Target, Thioredoxin-like fold domain-containing protein from Brachyspira: MFFNNNKKSQCNCGGSCQTSSEENARIKILGTGCNNCKKLEENTLKALKDMGINLTVGHVYDIEKIASYGVISTPSLVLDENVLSYGKVLNKDEIIELLKDKL
Starting design, a nanobody numbered sequentially along the chain: QVQLQESGGGLVQAGGSLRLSCVASGRTSSNFNIVWFRQAPGKERKFVAAIDESMTIYAESVKGRFTISRDNAKNTVHLQMNSLKPEDTAVYYCHSISQENLVQYWGKGTQVTVSS

The two are predicted to dock like this:
């Protein structure tokens, strides 16, 4: 869970922490707000666009909430409370493959 | 295929200690992350502590009292629980997600009961 930062809760609030409406999203990114988390989010948005799906992508930054999904490594991708990928940045095509039979 | 088995639960007086173990069998890869959860009767399952190759994470309610560690030679993760309180009473589960295929593995749970 640590990303070589000086602090336990490294998602600084400047990174859109605590958007509670996004915590209710069907699709979520779990991560503390590093560049890899942003890349996964961008790729997820691109995948949804290519699929013609109009869903919001939420982001969970809180370390205890992230661990409650059963994952330590971030970024992670979640659909409907199920972890679909963890600890890596999926590209657009990989995300489409994971989502296509579940949306 | 991985199987997880917890042990070390039991009845203990408040202020006492227990050491839980989670043994992973059937593992064929080096990725080994364990998350401990607990569930009290009628309550949602809650995160307790987690360990991966290089770091540990604790829920605030157990920080300073519980210590998670691993023994890679035995494919075992331990949860040392000190200064136990009645509020720690729950079934404790270990959990892992395979990094390669994202299959989730749960142990059957071990009961911890802390009497006042």
């Amino acid at each position: 869970m640590f990303f070589n930062n000086n602090k336990k809760s490294q998602c600084n609030c400047g990174g859109s922490c605590q958007t509670s409406s996004e915590e209710n999203a069907r699709i979520k990114i779990l991560g503390t707000g590093c560049n890899n988390c942003k890349k996964l989010e961008e790729n997820t948005l691109k995948a949804l666009k290519d699929m013609g799906i109009n869903l919001t992508v939420g982001h969970v930054y809180d370390i205890e909430k992230i661990a409650s999904y059963g994952v330590i490594s971030t970024p992670s991708l979640v659909l409907d409370e199920n972890v679909l990928s963890y600890g890596k940045v999926l590209n657009k095509d990989e995300i489409i493959e994971l989502l296509k039979d579940k949306l | 295929q991985v199987q997880l088995q917890e042990s070390g639960g039991g009845l203990v007086q408040a202020g006492g200690s227990l050491r839980l173990s989670c043994v992973a069998s059937g593992r064929t890869s080096s990725n080994f992350n364990i998350v401990w959860f607990r569930q009290a009767p009628g309550k949602e399952r809650k995160f307790v502590a987690a360990i991966d190759e290089s770091m540990t994470i604790y829920a605030e309610s157990v920080k300073g009292r519980f210590t998670i560690s691993r023994d890679n030679a035995k494919n075992t993760v331990h949860l040392q629980m000190n200064s136990l309180k009645p509020e720690d009473t729950a079934v404790y589960y270990c959990h892992s997600i395979s990094q390669e295929n994202l299959v989730q593995y749960w142990g059957k749970g071990t009961q911890v009961t802390v009497s006042s």

Every structure and binding outcome described here was computed by a structure prediction model; none was measured in a laboratory.

## Trial 1: p.Asn33Pro

The mutation p.Asn33Pro, in CDR1 of the starting design, is predicted to be harmless, and the best design so far stays unchanged. The binder's Asn33 hydrogen-bonds to the target's Tyr86, while Pro33 only grazes that residue. Ile97 in the binder's CDR3 gains contact with the target's Val71. Proline has no polar side chain to replace the lost bond, so the bond probably contributes little in the model.

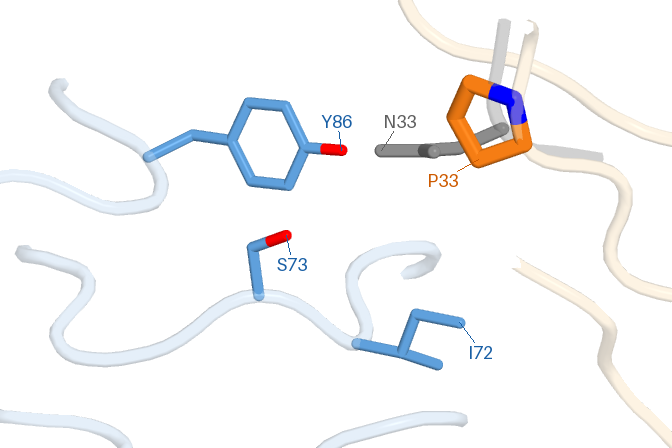
Close-up of p.Asn33Pro, with the old side chain in gray, the new one in orange, and the target's Ile72, Ser73 and Tyr86 in blue. These views use one predicted model apiece and draw its polar contacts as dashes; some don't hold up in repeat predictions, and the text doesn't count them.

## Trial 2: p.Ile51Val and p.Ile97Asp

Together, p.Ile51Val in CDR2 and p.Ile97Asp in CDR3 are predicted to be severely harmful, and neither is kept. In the best design so far, Ile51 makes only slight contact with the target's Ile72, whereas Ile97 sits against the target's Gly70 and Val83. With both changed, the model no longer places the binder reliably. A charged aspartate is likely a poor match for nonpolar surroundings, though this pair cannot show which mutation does the damage.

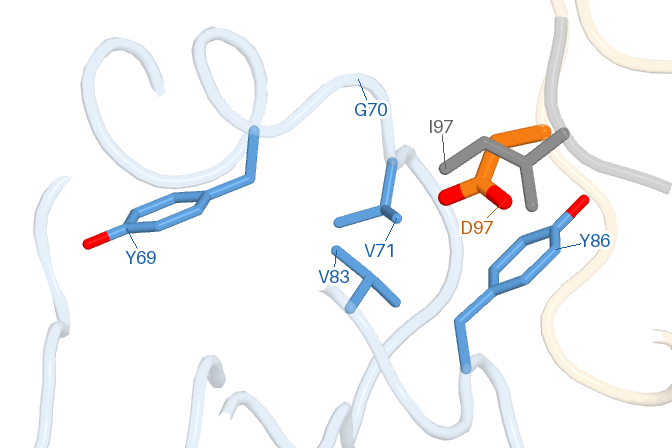
Close-up of p.Ile97Asp, laid onto the earlier design's pose, with the target's Tyr69, Gly70, Val71, Val83 and Tyr86.

## Trial 3: p.Ala50Lys, p.Ile57Lys and p.Ala59Gly

Three CDR2 mutations, p.Ala50Lys, p.Ile57Lys and p.Ala59Gly, arrive together and are predicted to be severely harmful, so all are dropped. Before the change, Ala50 touches the target's Ile72, Ile57 lies against Ile63 and Ile72, and Ala59 lightly meets Glu64. Afterward there is no dependable placement. Two long, positively charged lysines probably suit this nonpolar patch badly, but the three effects are not separated.

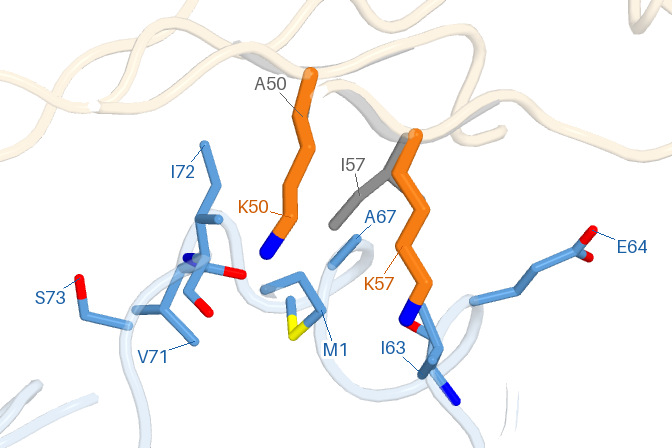
Close-up of p.Ile57Lys and p.Ala50Lys, laid onto the earlier design's pose, with target residues including Ile63, Ala67, Val71 and Ile72.

## Trial 4: p.Met55Val

In CDR2, p.Met55Val is predicted to be harmless, and the best design so far keeps its methionine. Both the old Met55 and the new Val55 rest on the target's Ile72. Since each is nonpolar, the shorter valine presumably preserves enough of the same contact.

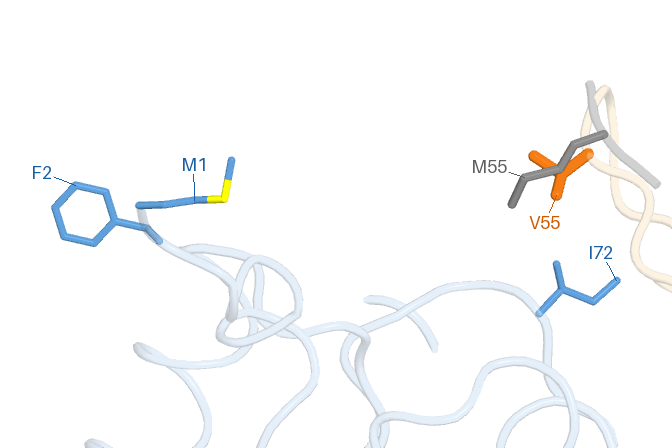
Close-up of p.Met55Val, with the target's Met1, Phe2 and Ile72.

## Trial 5: p.Asn33Leu and p.Gln99Arg

The pair p.Asn33Leu, in CDR1, and p.Gln99Arg, in CDR3, is predicted to be helpful, and both mutations carry forward. Asn33 gives up its hydrogen bond to the target's Tyr86, and Leu33 instead lies against Val71 and Ile72. At position 99, glutamine and arginine both sit against Tyr86. A nonpolar leucine plausibly suits its new neighbors better than asparagine does, but the gain belongs to the pair and cannot be divided.

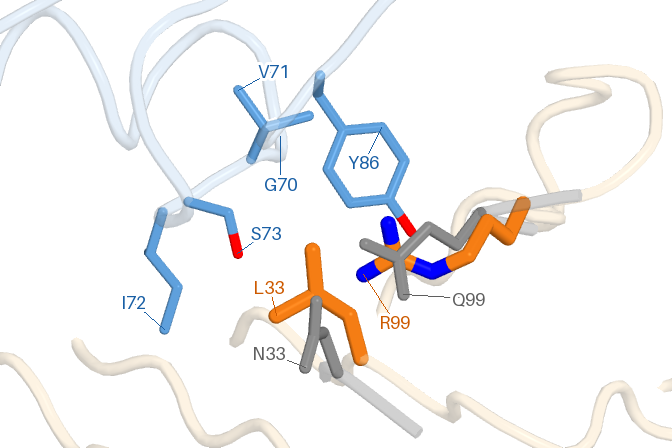
Close-up of p.Asn33Leu and p.Gln99Arg, with the target's Gly70, Val71, Ile72, Ser73 and Tyr86.

## Trial 6: p.Ile51Pro

On its own, p.Ile51Pro in CDR2 is predicted to be severely harmful, and it is not kept. Ile51 has only a slight contact with the target's Ile72, yet its replacement leaves the model without a trustworthy pose. So small a contact cannot explain so large a loss. Proline's rigid ring may disturb the binder's own loop.

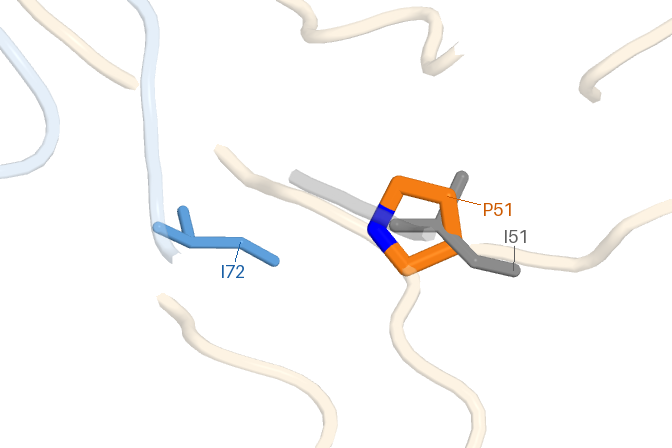
Close-up of p.Ile51Pro, laid onto the earlier design's pose, with the target's Ile72.

## Trial 7: p.Ala50Val and p.Leu102Ser

Here p.Ala50Val in CDR2 is combined with p.Leu102Ser in CDR3, and the pair is predicted to be severely harmful; neither goes forward. Ala50 touches the target's Ile72, and Leu102 covers Leu84 and Tyr86. No reliable interface survives. Small, polar serine probably cannot replace leucine's nonpolar contact, although the valine may also contribute.

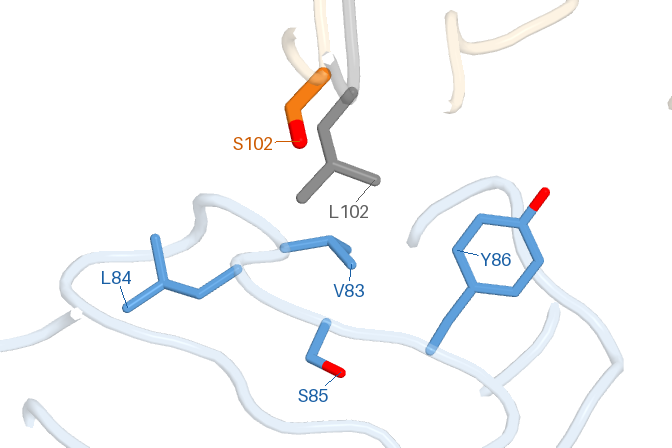
Close-up of p.Leu102Ser, laid onto the earlier design's pose, with the target's Val83, Leu84, Ser85 and Tyr86.

## Trial 8: p.Val35Pro

A single CDR1 mutation, p.Val35Pro, is predicted to be severely harmful, and Val35 is retained. That valine rests on the target's Gly70; with proline, the model cannot settle on a binding arrangement. Both residues are nonpolar, so polarity is not the issue. Proline's rigidity is a possible cause, but the contacts do not establish it.

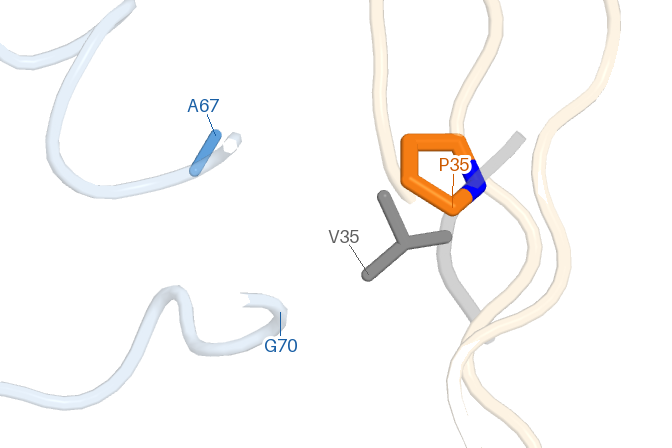
Close-up of p.Val35Pro, with the target's Ala67 and Gly70.

## Trial 9: p.Asp52Tyr, p.Ala59Tyr and p.Arg99His

Two CDR2 mutations, p.Asp52Tyr and p.Ala59Tyr, join p.Arg99His in CDR3, and the set is predicted to be severely harmful. All three are set aside. Asp52 contacts the target's Ile72 and hydrogen-bonds to Ser73, Ala59 grazes Glu64, and Arg99 lies on Tyr86. None of these contacts can be followed with confidence afterward. Two bulky tyrosines may crowd the interface, but no single mutation can be blamed.

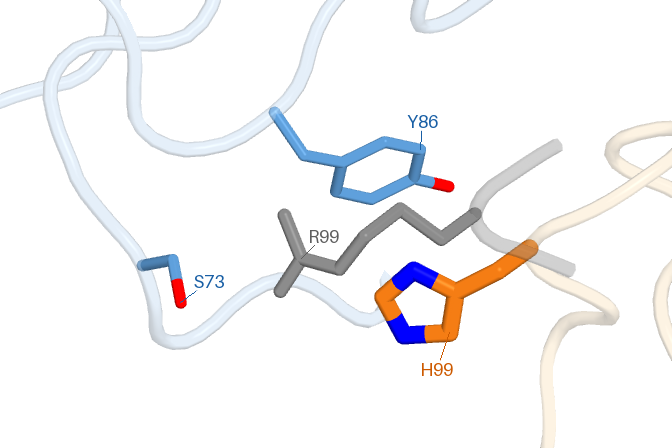
Close-up of p.Arg99His, with the target's Ser73 and Tyr86.

## Trial 10: p.Ile51Met and p.Ile57Phe

In CDR2, p.Ile51Met and p.Ile57Phe are made together and predicted to be severely harmful, so both isoleucines stay. Ile51 meets the target's Ile72 only lightly, while Ile57 sits against Ile63 and Ile72. The new version has no dependable pose. Both replacements are nonpolar, which makes shape or size a likelier problem than polarity; which mutation matters more is unknown.

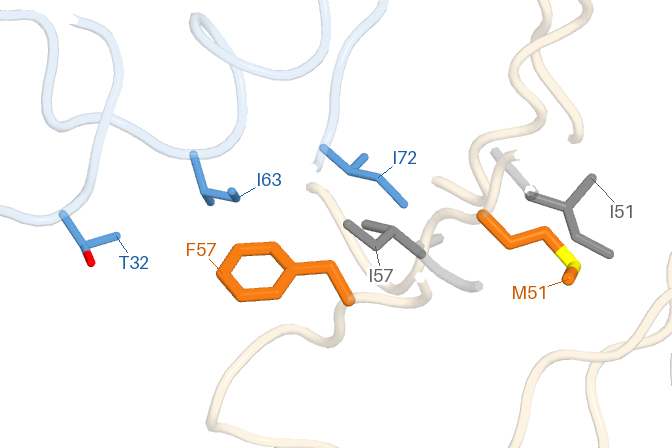
Close-up of p.Ile57Phe and p.Ile51Met, with the target's Thr32, Ile63 and Ile72.

## Trial 11: p.Leu102Met

The lone CDR3 mutation p.Leu102Met is predicted to be helpful and joins the best design so far. Leu102 rests on the target's Leu84 and Tyr86; Met102 keeps both and also reaches Val83 and Ser85. Methionine's longer, flexible nonpolar side chain probably accounts for the broader contact.

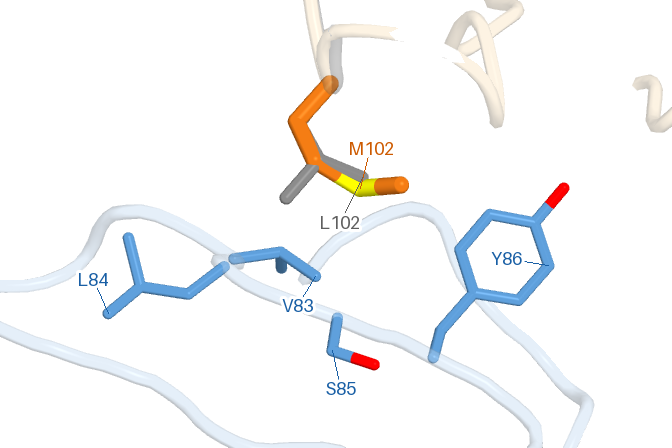
Close-up of p.Leu102Met, with the old binder laid onto the new pose and the target's Val83, Leu84, Ser85 and Tyr86.

## Trial 12: p.Ser54Pro, p.Ala59Thr and p.Arg99Gln

With p.Ser54Pro and p.Ala59Thr in CDR2 and p.Arg99Gln in CDR3, the combination is predicted to be harmful, and none is kept. Position 54 has no lasting target contact before or after. Thr59 gains a hydrogen bond to the target's Glu64, and Gln99 retains arginine's contact and side-chain hydrogen bond to the backbone of Tyr86. Elsewhere, Phe47 gains Ser68 and the backbone of Ile97 bonds to Tyr86, but Leu33 loses Tyr86, Asp52 loses its bond to Ser73, and Met102 loses Val83. Those losses may outweigh the gains, though the contacts single out no mutation.

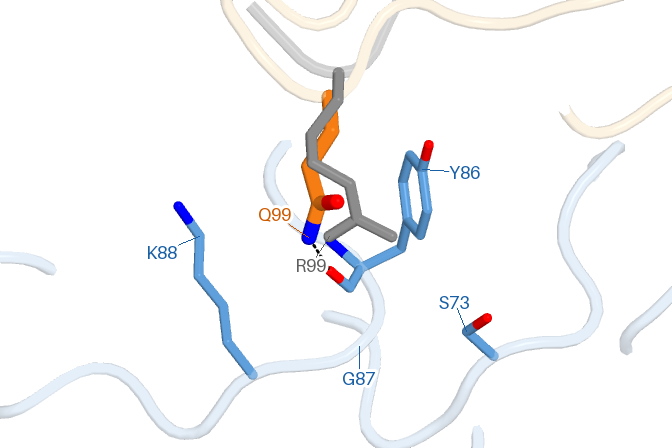
Close-up of p.Arg99Gln, with the target's Ser73, Tyr86, Gly87 and Lys88.

## Trial 13: p.Ser54Asp, p.Ile57Leu and p.Tyr58His

Three CDR2 mutations, p.Ser54Asp, p.Ile57Leu and p.Tyr58His, are predicted to be helpful together, and all carry forward. Asp54, like Ser54, lacks a steady contact. Leu57 keeps isoleucine's place against the target's Ile63 and Ile72, and His58 grazes Glu64 much as Tyr58 does. Arg99 gains a hydrogen bond to Tyr86, while Leu33 loses Ile72 and Ile97 loses Val71. These mixed changes do not clearly explain the improvement.

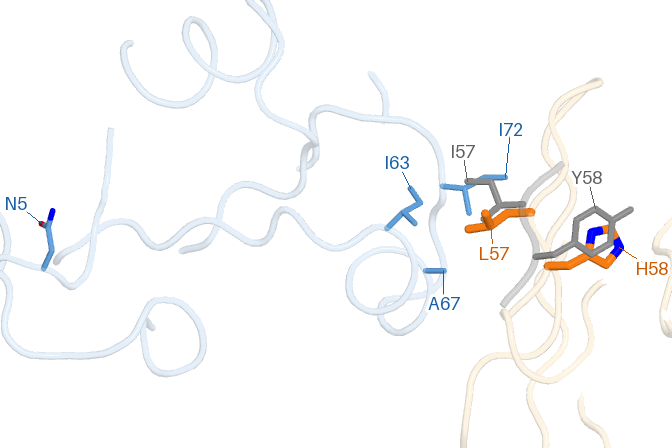
Close-up of p.Ile57Leu and p.Tyr58His, with the target's Asn5, Ile63, Ala67 and Ile72.

## Trial 14: p.Arg99Tyr

In CDR3, p.Arg99Tyr is predicted to be severely harmful, so Arg99 remains. Tyr99 still lies against the target's Tyr86 but lacks arginine's hydrogen bond to it. Leu33 gains Ile72 and Asp52 gains a hydrogen bond to Tyr86, while Leu57 loses Ile72. An aromatic side chain evidently does not replace the charged, hydrogen-bonding arginine here, though the contacts alone hardly account for such a large drop.

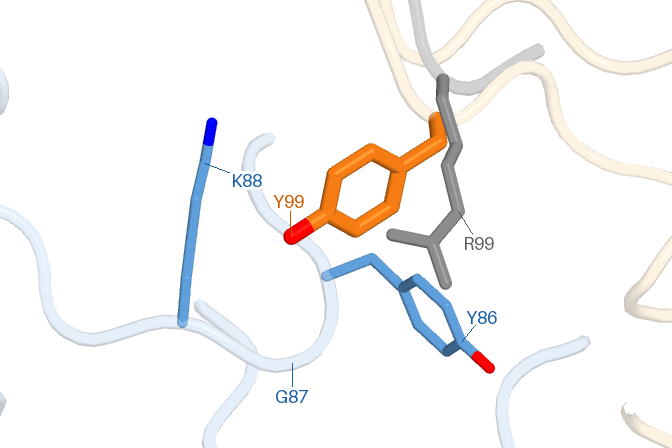
Close-up of p.Arg99Tyr, with the target's Tyr86, Gly87 and Lys88.

## Trial 15: p.Ile51Val

Tested alone in CDR2, p.Ile51Val is predicted to be harmless, and the best design so far retains isoleucine. Either residue touches the target's Ile72 only lightly, and the backbone of Ile97 gains a hydrogen bond to Tyr86. The two side chains are similar in shape and polarity, which probably explains the small effect.

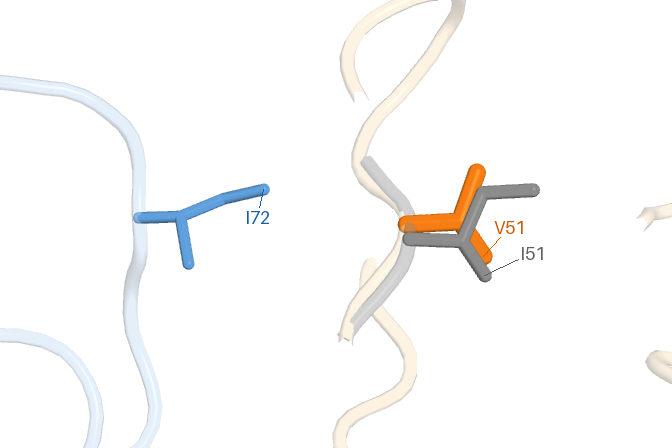
Close-up of p.Ile51Val, with the target's Ile72.

## Trial 16: p.Met102Ile

The CDR3 mutation p.Met102Ile is predicted to be harmful, and Met102 stays. Ile102 keeps methionine's contacts with the target's Leu84, Ser85 and Tyr86 and even adds Val83. Ile97 also gains Val71. However, Leu57 loses Ile72 and Arg99 loses a hydrogen bond to Tyr86. Those distant losses may explain the result; contact at position 102 itself does not.

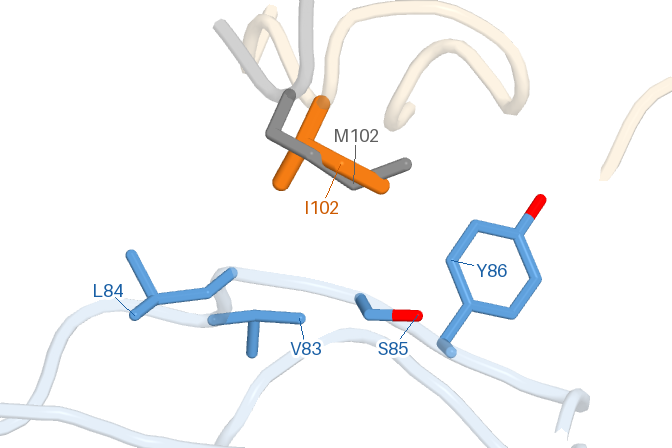
Close-up of p.Met102Ile, with the target's Val83, Leu84, Ser85 and Tyr86.

## Trial 17: p.Ala50Gly

In CDR2, p.Ala50Gly is predicted to be helpful and is carried forward. Ala50 rests on the target's Ile72, while Gly50 barely meets it. Phe37 gains Gly70, and the backbone of Ile97 hydrogen-bonds to Tyr86; in exchange, Phe47 loses Glu64 and Arg99 loses a hydrogen bond to Tyr86. Glycine's smaller size may let neighboring parts of the binder settle better.

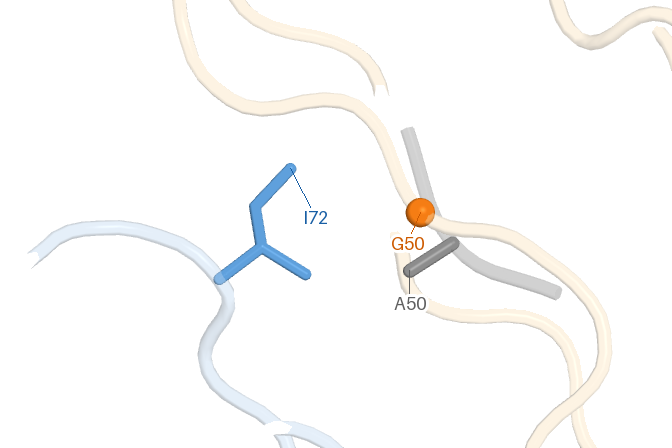
Close-up of p.Ala50Gly, with the target's Ile72.

## Trial 18: p.Gly50Leu, p.Asp52Ile and p.Leu57Val

The CDR2 mutations p.Gly50Leu, p.Asp52Ile and p.Leu57Val are predicted to be severely harmful as a set, and none is kept. Gly50 has little contact with the target's Ile72, Asp52 touches Ile72 and hydrogen-bonds to Ser73, and Leu57 lies on Ile63 and Ile72. The changed binder has no credible pose. Isoleucine cannot make aspartate's side-chain hydrogen bond, and leucine adds bulk at position 50, but their shares of the harm remain unresolved.

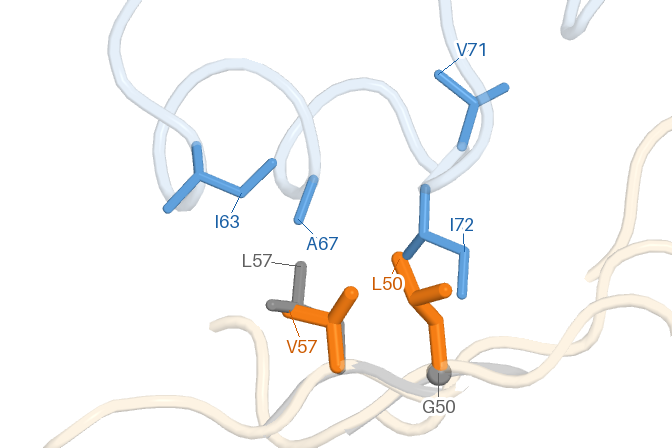
Close-up of p.Leu57Val and p.Gly50Leu, laid onto the earlier design's pose, with the target's Ile63, Ala67, Val71 and Ile72.

## The overall best design

The design from trial 17 is the overall best. It combines p.Asn33Leu, p.Ala50Gly, p.Ser54Asp, p.Ile57Leu, p.Tyr58His, p.Gln99Arg and p.Leu102Met, and is predicted to be a far better binder than the starting design.

Final design: QVQLQESGGGLVQAGGSLRLSCVASGRTSSNFLIVWFRQAPGKERKFVAGIDEDMTLHAESVKGRFTISRDNAKNTVHLQMNSLKPEDTAVYYCHSISRENMVQYWGKGTQVTVSS

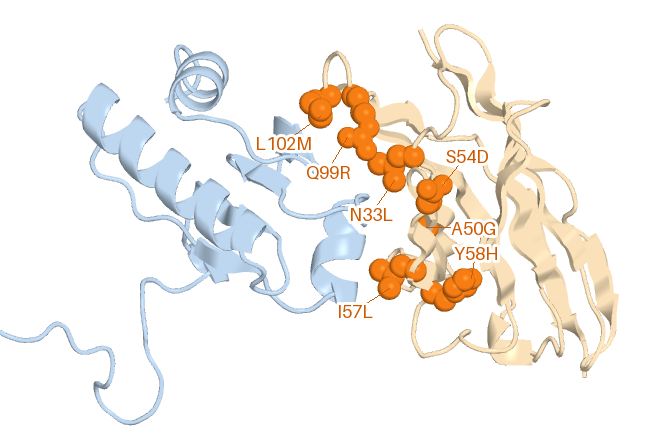
The whole final complex, with the target in pale blue, the binder in pale orange, and the side chains that differ from the start as orange spheres.

## What this target wants from a binder

The predictions favor a mostly nonpolar binder surface with a few well-placed polar contacts. In CDR3, position 102 favors methionine over leucine or isoleucine, each compared singly, against the target's Leu84, Ser85 and Tyr86. Arginine suits position 99, where its side chain hydrogen-bonds to the backbone of Tyr86; tyrosine alone is strongly disfavored. Ile97 meets Val83 and Tyr86, and a negative charge there looks risky, though aspartate was tried only alongside another mutation.

In CDR1, Val35 against Gly70 is worth keeping, since proline fails there. Leucine at 33 belongs to a helpful pair, but its own share is unknown.

In CDR2, a very small residue is favored at position 50: glycine improves on alanine, and lysine, valine and leucine appear only in failed combinations. Position 57 seems to want leucine or isoleucine against Ile63 and Ile72, with the same caution about lysine, phenylalanine and valine. Asp52 offers a hydrogen bond to Ser73 and is best left alone, while position 55 accepts methionine or valine. Position 51 tolerates valine but not proline, despite its slight target contact. The evidence at 54, 58 and 59 comes only from combinations and supports no firm rule.